User: The target is a serine/threonine protein kinase from Coriobacteriales (possibly one domain of it), and the binder is a nanobody.

Target sequence: MPSTSIVKLSVPAEARFARAVRMTASNLAVCCDMSVDDVEDVRMAAEEGFVYACATRPATCDIVFGLAPDGMTADFSLGDEDPDEATDPSGEPQPIDLVEVLLGAVCDDFSISEDGRTLHLSKRMDVKNA

Starting nanobody sequence: QVQLVESGGGLVQAGGSLRLSCAASGRTSSIYNVGWFRQAPGKEREIVGAIYLSTGRAYYADSVRGRVTISRDYAQNTVYLQMNSLKPEDTAVYYCAAGDISILALFYFPPEVEYWGQGTQVTVSS

Folding the sequences together gives this model.
């Protein structure tokens, strides 16, 4: 059975590097033979996930892409700040209007880890008969 | 350089509709997303919705979901915000913003936003 492939990217956590992140993610989605629409969703999700990570103020953003036959994942390292004002986060994902609207439209799932240090995004492969 | 010009604002009764336009001119190949924002008196600027120009996929804030539609016209380099069932709470200056930027960047890093329009006033009377 095909195994999951891992691609790691580490960039400064500055919004100006968002283009590098989205281009990497979109090229990896093409490697997964995703449809045009799914590639666009992955590109948008990765860019938005990275910008959210930047807003949490880590020094660097370490990104781990998982490539599997049934889809793609991305994990972003987060900093300690909450850009949406929560002062006592539990470490569980909290819905906020903007992030939920954007990521929910392009990802199958997104979550923040219990320790608050990782944003997880996933996109299942759109099924196309060859 | 890109210039953005909003139009279509005005005074409208509660329950009414307005269509706002954001016309782009100049080097429009450098813009990727267009966002609509609004700022009510005494409040922070907030996103209303946005559209990715490449796919035409649009996203909306919960406060306006079901009442607004964003569309694009590539031939005219124009993005529209159709607002229906307007409420007094929708009274604000409405802005469009654009560039090669993410939607969250428009919210979290406004000084990094490349292009903003001048704004158009929408006033909804009860």
């Amino acid at each position: 059975m095909p195994s999951t492939s891992i691609v790691k990217l580490s960039v400064p956590a500055e919004a100006r590097f968002a283009r590098a992140v989205r281009m990497t993610a979109s090229n990896l989605a093409v490697c997964c033979d995703m449809s045009v629409d799914d590639v666009e969703d992955v590109r948008m999700a990765a860019e938005e996930g990275f910008v959210y990570a930047c807003a949490t103020r880590p020094a660097t953003c370490d990104i781990v892409f998982g490539l599997a036959p049934d889809g793609m994942t991305a994990d972003f390292s987060l900093g300690d700040e909450d850009p949406d004002e929560a002062t006592d986060p539990s470490g569980e994902p909290q819905p906020i209007d903007l992030v939920e609207v954007l990521l929910g439209a392009v990802c199958d799932d997104f979550s923040i880890s219990e320790d608050g240090r990782t944003l997880h995004l996933s996109k299942r492969m759109d099924v196309k008969n060859a | 350089q890109v210039q953005l010009v909003e139009s279509g604002g005005g005074l409208v009764q509660a329950g009414g509709s307005l269509r706002l336009s954001c016309a782009a001119s100049g080097r429009t190949s450098s813009i990727y997303n267009v966002g609509w924002f609004r700022q009510a008196p005494g409040k922070e600027r907030e996103i209303v919705g946005a559209i990715y120009l490449s796919t035409g996929r649009a996203y909306y804030a919960d406060s306006v979901r079901g009442r607004v539609t964003i569309s694009r016209d590539y031939a005219q380099n124009t993005v529209y915000l159709q607002m229906n069932s307007l409420k007094p709470e929708d009274t604000a200056v409405y802005y469009c913003a654009a560039g090669d930027i993410s939607i969250l960047a428009l919210f979290y890093f406004p000084p990094e936003v490349e292009y903003w329009g001048q704004g158009t006033q929408v006033t909804v009377s009860s």

Positions count sequentially along each chain. Every structure and every change in binding discussed here is a computer prediction, and no experiment has confirmed any of them. First design: does binding survive D to W at position 100?

Reply: No, it is predicted to weaken. D100 sits in CDR3, the nanobody's third binding loop, where its negative charge forms a salt bridge with the target's R19 and R22. W100 keeps only a hydrogen bond from its backbone to R22, and nearby L104 of the binder loses its packing on the target's Y52. The likely reason is charge: tryptophan is bulky and aromatic, but it cannot pair with two arginines. The starting design stays the parent.

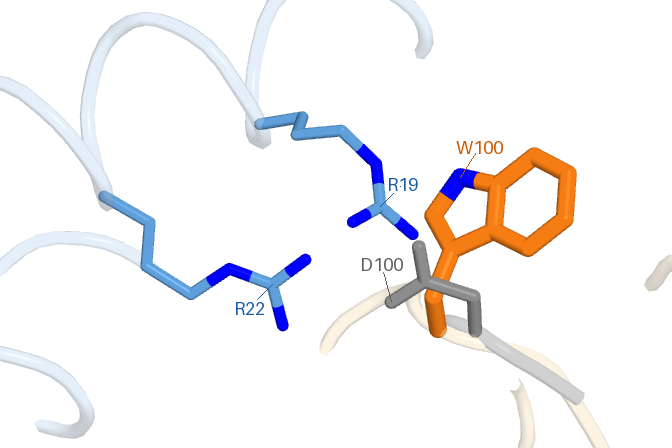
D to W at position 100, with the old side chain in gray, the new one in orange and the target's R19 and R22 in blue. Throughout, dashed lines are the polar contacts of just the one model drawn; the discussion ignores those that don't recur across predictions.

User: Would you expect A to P at position 105 to loosen this binder's hold on the target?

Reply: Yes, and by a large margin in the prediction. A105 is another CDR3 residue, and in the parent it makes only slight contact with the target's V51. With P105, the model no longer settles on a trustworthy bound arrangement, so there are no new contacts to read. Little side-chain contact was at stake, so the trouble may lie in the loop itself: proline is rigid and restricts the backbone. The parent is unchanged.

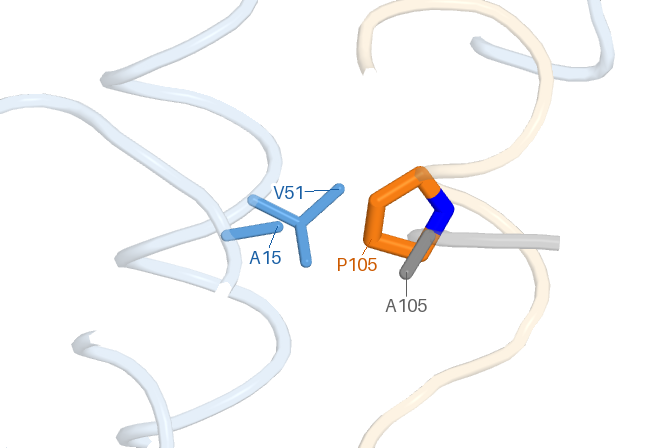
A to P at position 105, shown with the target's A15 and V51.

User: Quick sanity check on I to D at position 103: gain, loss, or wash?

Reply: Loss, and a large one by prediction. I103, in CDR3, packs against the target's L102 while its backbone hydrogen-bonds to the target's E48. The D103 design has no reliable predicted pose. Aspartate swaps a greasy side chain for a negative charge close to the negative E48, which probably suits this spot badly. The parent stays as it was.

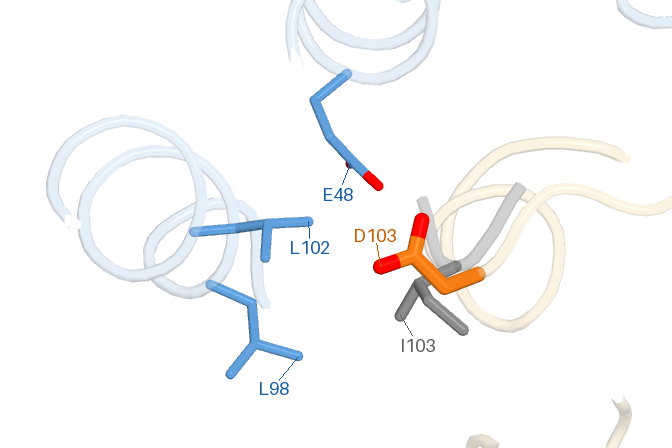
I to D at position 103, shown with the target's E48, L98 and L102.

User: Classify L to W at position 104: affinity-enhancing, affinity-reducing, or neutral toward the target?

Reply: Affinity-reducing, strongly so in the prediction. L104 is the CDR3 residue with the most contacts in the parent: it packs on the target's E48, V51, Y52, L98, V99 and L102, and its backbone hydrogen-bonds to E48. W104 leaves the model without a dependable pose. Tryptophan is also greasy, so size is the likelier problem, with a much larger side chain placed where leucine is already surrounded. The parent is kept.

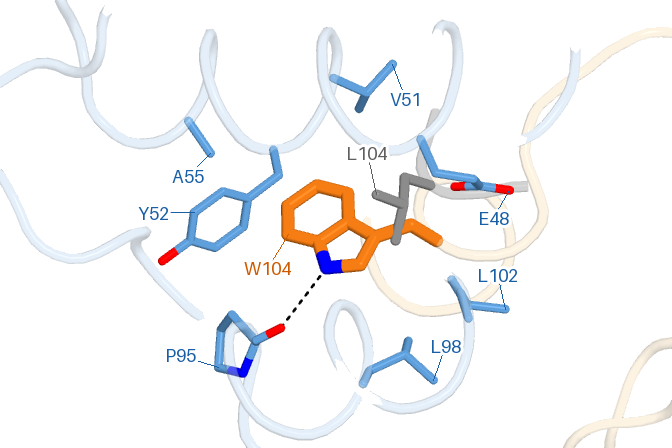
L to W at position 104, shown with the target's E48, V51, Y52, A55, P95, L98 and L102.

User: Does binding survive Y to G at position 108 intact?

Reply: No, it is predicted to weaken greatly. In the parent, Y108 of CDR3 packs on the target's Y52, A55, P83 and D84 and hydrogen-bonds to D84. G108 has no side chain to do any of this, and it holds no steady contact with the target. The whole binder shifts in the model. R65 picks up a hydrogen bond to the backbone of the target's P93, and I103 and L104 find new packing, but Y52, Y59 and S102 of the binder each lose a contact. The new contacts apparently don't make up for the missing aromatic ring and hydroxyl. The parent doesn't change.

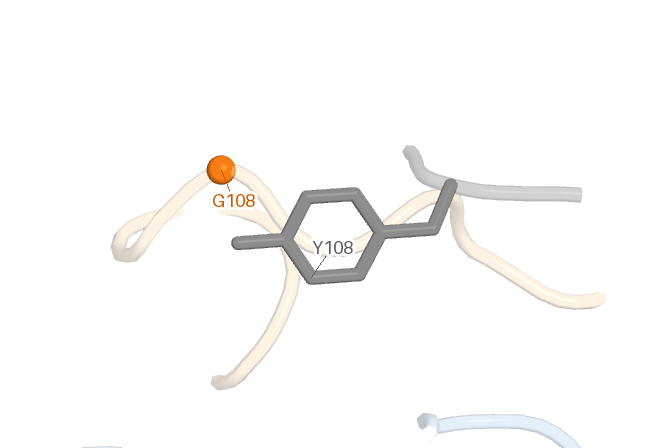
Y to G at position 108, with the old binder laid onto the new pose and no target residue close enough to be drawn.

User: Would S to R at position 54 loosen the hold on the target?

Reply: No, the predicted hold is about the same. S54, in CDR2, hydrogen-bonds to the target's R43. R54 gives that up and packs on the target's E40 instead, while the binder's Y52 loses its hydrogen bond to E48. Arginine's positive charge near the negative E40 may offset what is lost. With no clear gain, the design isn't carried forward.

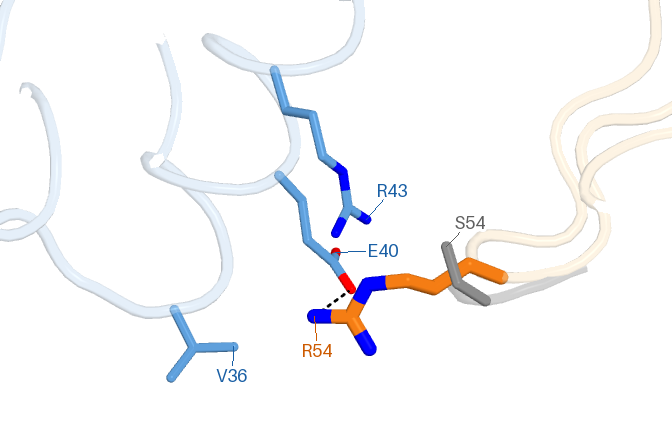
S to R at position 54, shown with the target's V36, E40 and R43.

User: Now three changes together: D to Y at position 100, I to E at position 103 and L to F at position 104. Gain, loss, or wash?

Reply: Loss, again a large one by prediction. In the parent, these CDR3 residues supply the salt bridge to R19 and R22, the packing on L102, and the broad greasy contact around V51 and L98. The model finds no convincing pose for the triple variant. Losing the charge at 100 and placing a negative one at 103, near the target's E48, could both hurt, but the changes came together and none can be singled out. The parent remains.

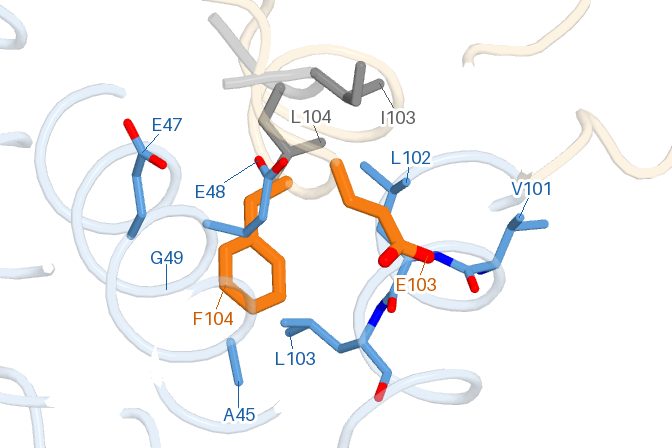
L to F at position 104 and I to E at position 103, laid onto the parent's pose with the target's A45, E47, E48, G49, V101, L102 and L103.

User: Another triple: Y to F at position 52, R to Y at position 57 and Y to L at position 108. Enhancing, reducing, or neutral?

Reply: Affinity-reducing, and severely, according to the prediction. In the parent, Y52 of CDR2 packs on the target's M44 and hydrogen-bonds to E48, R57 of CDR2 forms a salt bridge with D41, and Y108 of CDR3 packs around A55 and P83 and hydrogen-bonds to D84. The variant has no pose worth trusting. All three changes remove a polar or charged group that was in use, but this design can't say which loss matters most. The parent holds.

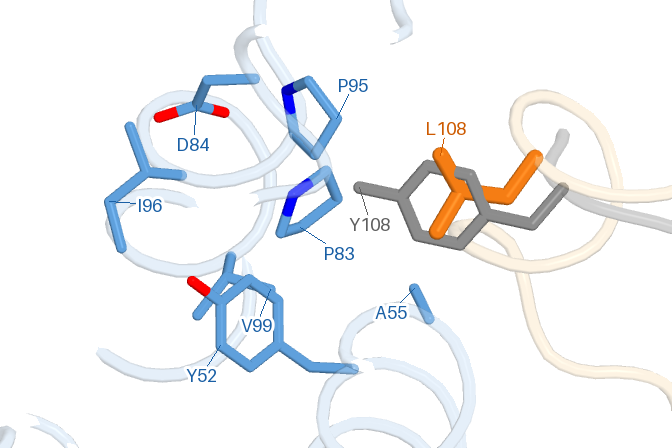
Y to L at position 108, shown with the target's Y52, A55, P83, D84, P95, I96 and V99.

User: Take one of those alone. Does binding survive Y to F at position 52?

Reply: Yes, intact: predicted binding is about the same. F52 loses the hydrogen bond to the target's E48 but still packs on M44, and adds packing on E48 and L102. The binder's Y59 also gains contact with L98. The extra packing may balance the lost hydrogen bond. It also suggests that this change alone didn't sink the previous triple. The parent is still the starting design.

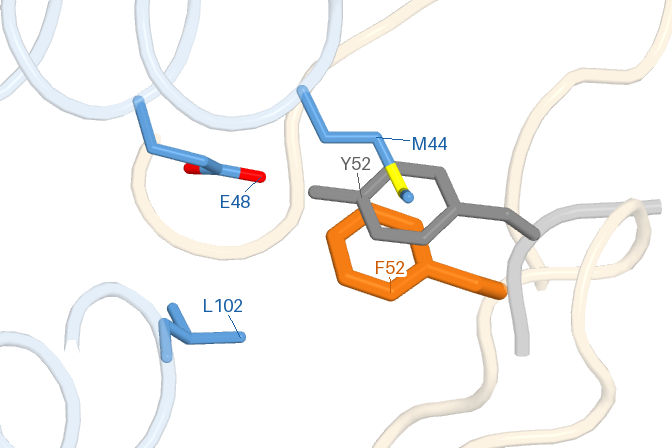
Y to F at position 52, shown with the target's M44, E48 and L102.

User: Would you expect Y to R at position 52, S to G at position 102 and V to I at position 113, made together, to loosen the hold?

Reply: No, the prediction is that they tighten it. R52 still packs on the target's M44 and replaces the tyrosine's hydrogen bond to E48 with a salt bridge. In CDR3, S102 packed on E47 and hydrogen-bonded to E48; G102 has only a backbone hydrogen bond to E47. Position 113 touches nothing on the target before or after. Opposite charges meeting at R52 and E48 are a plausible source of the gain, but the three changes aren't separated here. This design becomes the new parent.

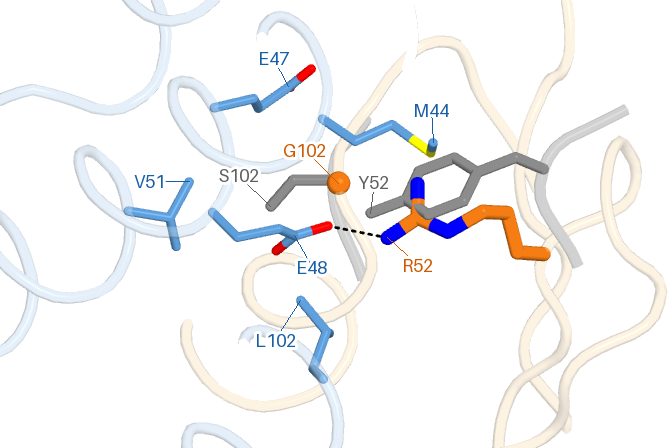
Y to R at position 52 and S to G at position 102, shown with the target's M44, E47, E48, V51 and L102.

User: On that parent, S to F at position 29: gain, loss, or wash?

Reply: Gain, by prediction. The contacts don't explain it, though. Position 29 is in CDR1 and has no steady contact with the target as serine or as phenylalanine, and the one recorded difference is a loss: the binder's R57 no longer packs on the target's A105. The cause stays open. This design is carried forward as the parent.

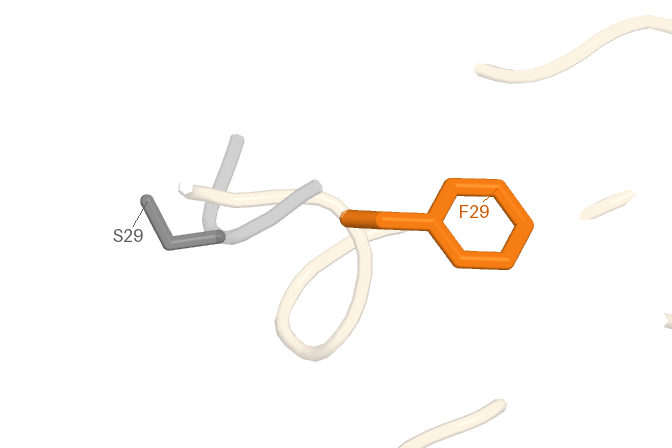
S to F at position 29, with no target residue close enough to be drawn.

User: How would you classify L to A at position 104: enhancing, reducing, or neutral?

Reply: Affinity-reducing, in the model's view. A104 keeps the backbone hydrogen bond to the target's E48 and some packing on V51, but the contacts with Y52, L98, V99 and L102 disappear. Y108 gains packing on L98, while Y59 loses its own there and A105 loses V51. Alanine is probably too small to fill the space leucine occupies, just as tryptophan looked too large. The parent keeps L104.

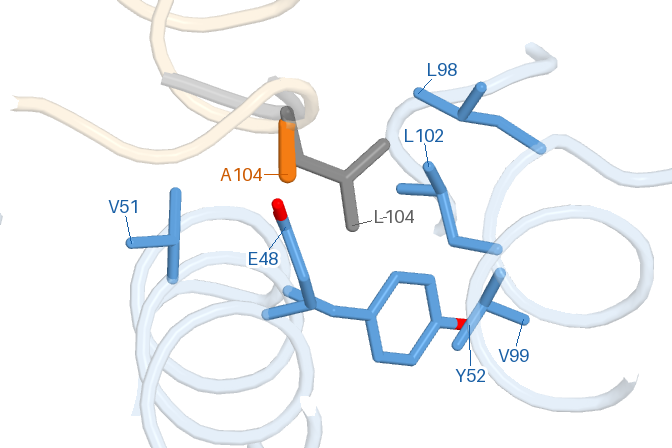
L to A at position 104, shown with the target's E48, V51, Y52, L98, V99 and L102.

User: Does binding survive F to Y at position 109?

Reply: No, it is predicted to weaken. F109, in CDR3, packs on the target's A15, V51, C54 and A55. Y109 keeps A15 and V51, and its side chain hydrogen-bonds to the backbone of A55, but the packing on C54 and A55 goes. The added hydroxyl seems to cost more in this greasy patch than its hydrogen bond returns. The parent is unchanged.

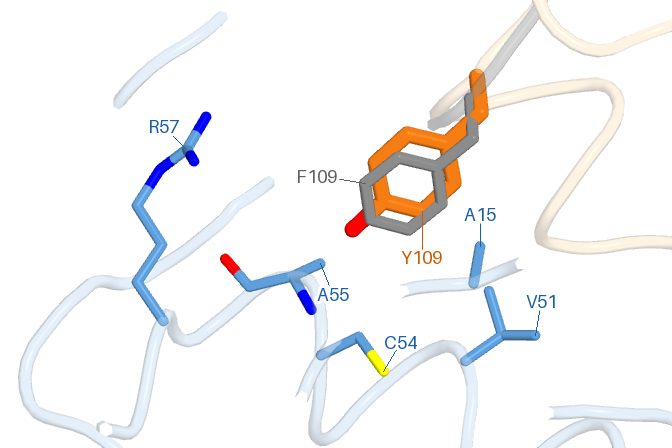
F to Y at position 109, shown with the target's A15, V51, C54, A55 and R57.

User: Would G to S at position 102, restoring the original residue, loosen the hold?

Reply: No, the predicted hold is essentially unchanged. S102 packs on the target's E47 and hydrogen-bonds to E48 again, in place of G102's backbone hydrogen bond to E47. The two sets of contacts seem to be worth about the same. That hints that the glycine added little to the earlier three-change gain. The parent keeps G102.

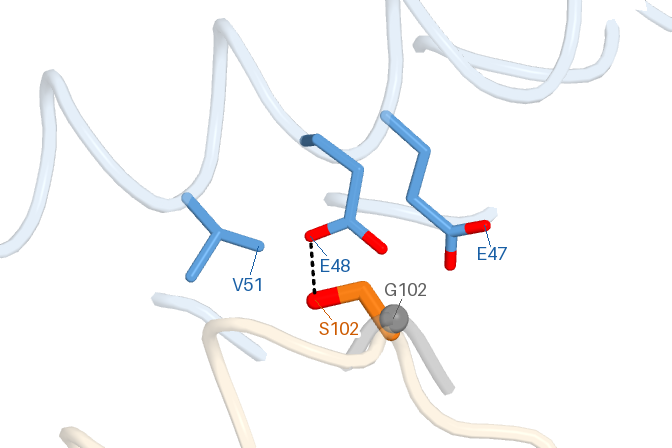
G to S at position 102, shown with the target's E47, E48 and V51.

User: E to L at position 112: gain, loss, or wash?

Reply: Gain, as predicted. E112, near the end of CDR3, only grazes the target's A15 and R16, whereas L112 packs on both. A greasy side chain probably suits A15 and the carbon-rich part of R16 better than a glutamate that forms no salt bridge there. This design becomes the parent.

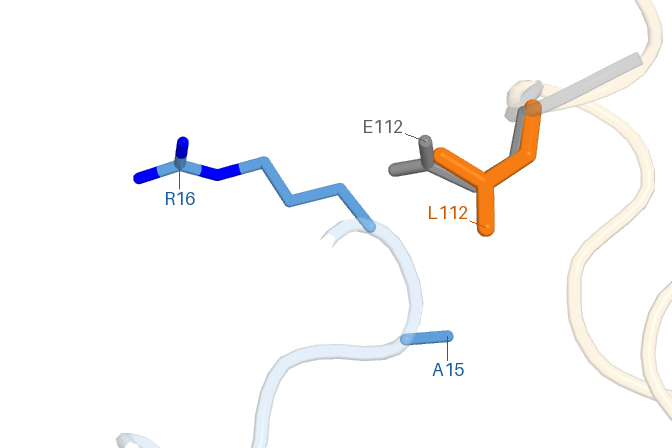
E to L at position 112, shown with the target's A15 and R16.

User: And D to L at position 100: enhancing, reducing, or neutral?

Reply: Affinity-reducing, with a large predicted drop. In this parent, D100 has both its salt bridge with the target's R19 and R22 and a backbone hydrogen bond to R22. L100 keeps only the backbone bond. As with tryptophan here, the missing negative charge is the likely reason. The parent stands.

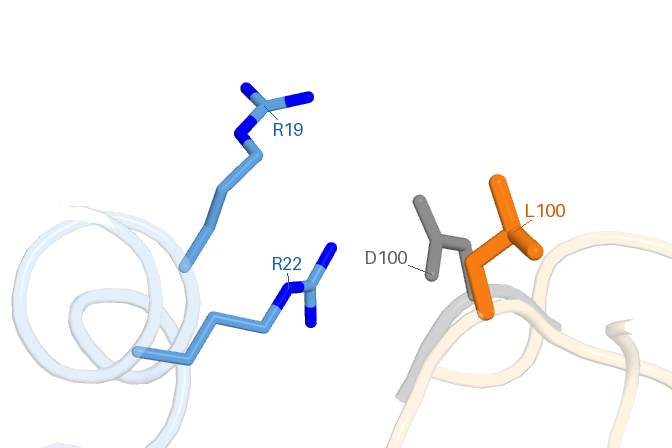
D to L at position 100, shown with the target's R19 and R22.

User: Which design is best overall?

Reply: The one carrying F29, R52, G102, L112 and I113, which is predicted to bind far better than the starting design.

Best design sequence: QVQLVESGGGLVQAGGSLRLSCAASGRTFSIYNVGWFRQAPGKEREIVGAIRLSTGRAYYADSVRGRVTISRDYAQNTVYLQMNSLKPEDTAVYYCAAGDIGILALFYFPPLIEYWGQGTQVTVSS

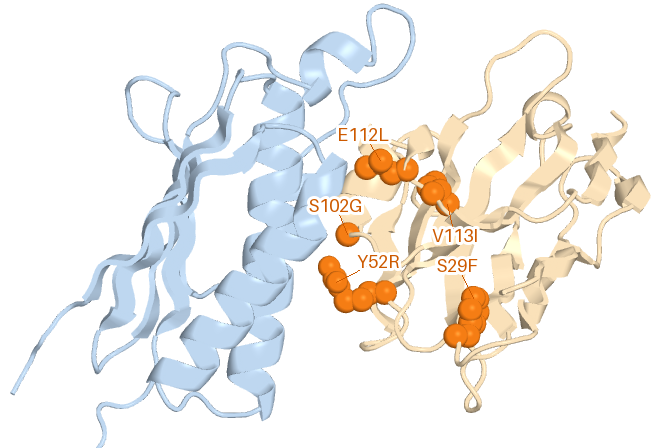
The whole complex, with the target in pale blue, the binder in pale orange and the side chains that differ from the start as orange spheres.

User: So what does this target want from a binder?

Reply: The predictions favor a CDR3 that puts greasy side chains against the target's helices and charges opposite its charged residues.

At 104, they favor a mid-sized greasy residue: leucine fits among V51, Y52, L98, V99 and L102, while alanine and tryptophan both fare worse. At 109, phenylalanine does better than tyrosine against A15, V51, C54 and A55. At 112, leucine improves on glutamate beside A15 and R16. Position 103 suits a greasy residue, and an acid near E48 is best avoided.

Position 100 needs a negative charge for R19 and R22, since both single replacements without one lose ground. At 108, keep the tyrosine, which packs on A55 and P83 and hydrogen-bonds to D84. Avoid proline at 105.

Arginine at 52 is a promising partner for E48, though its gain was never isolated from the changes at 102 and 113. Positions 54 and 102 look tolerant of the swaps tried. Phenylalanine at 29 is favored too, for reasons the contacts don't show.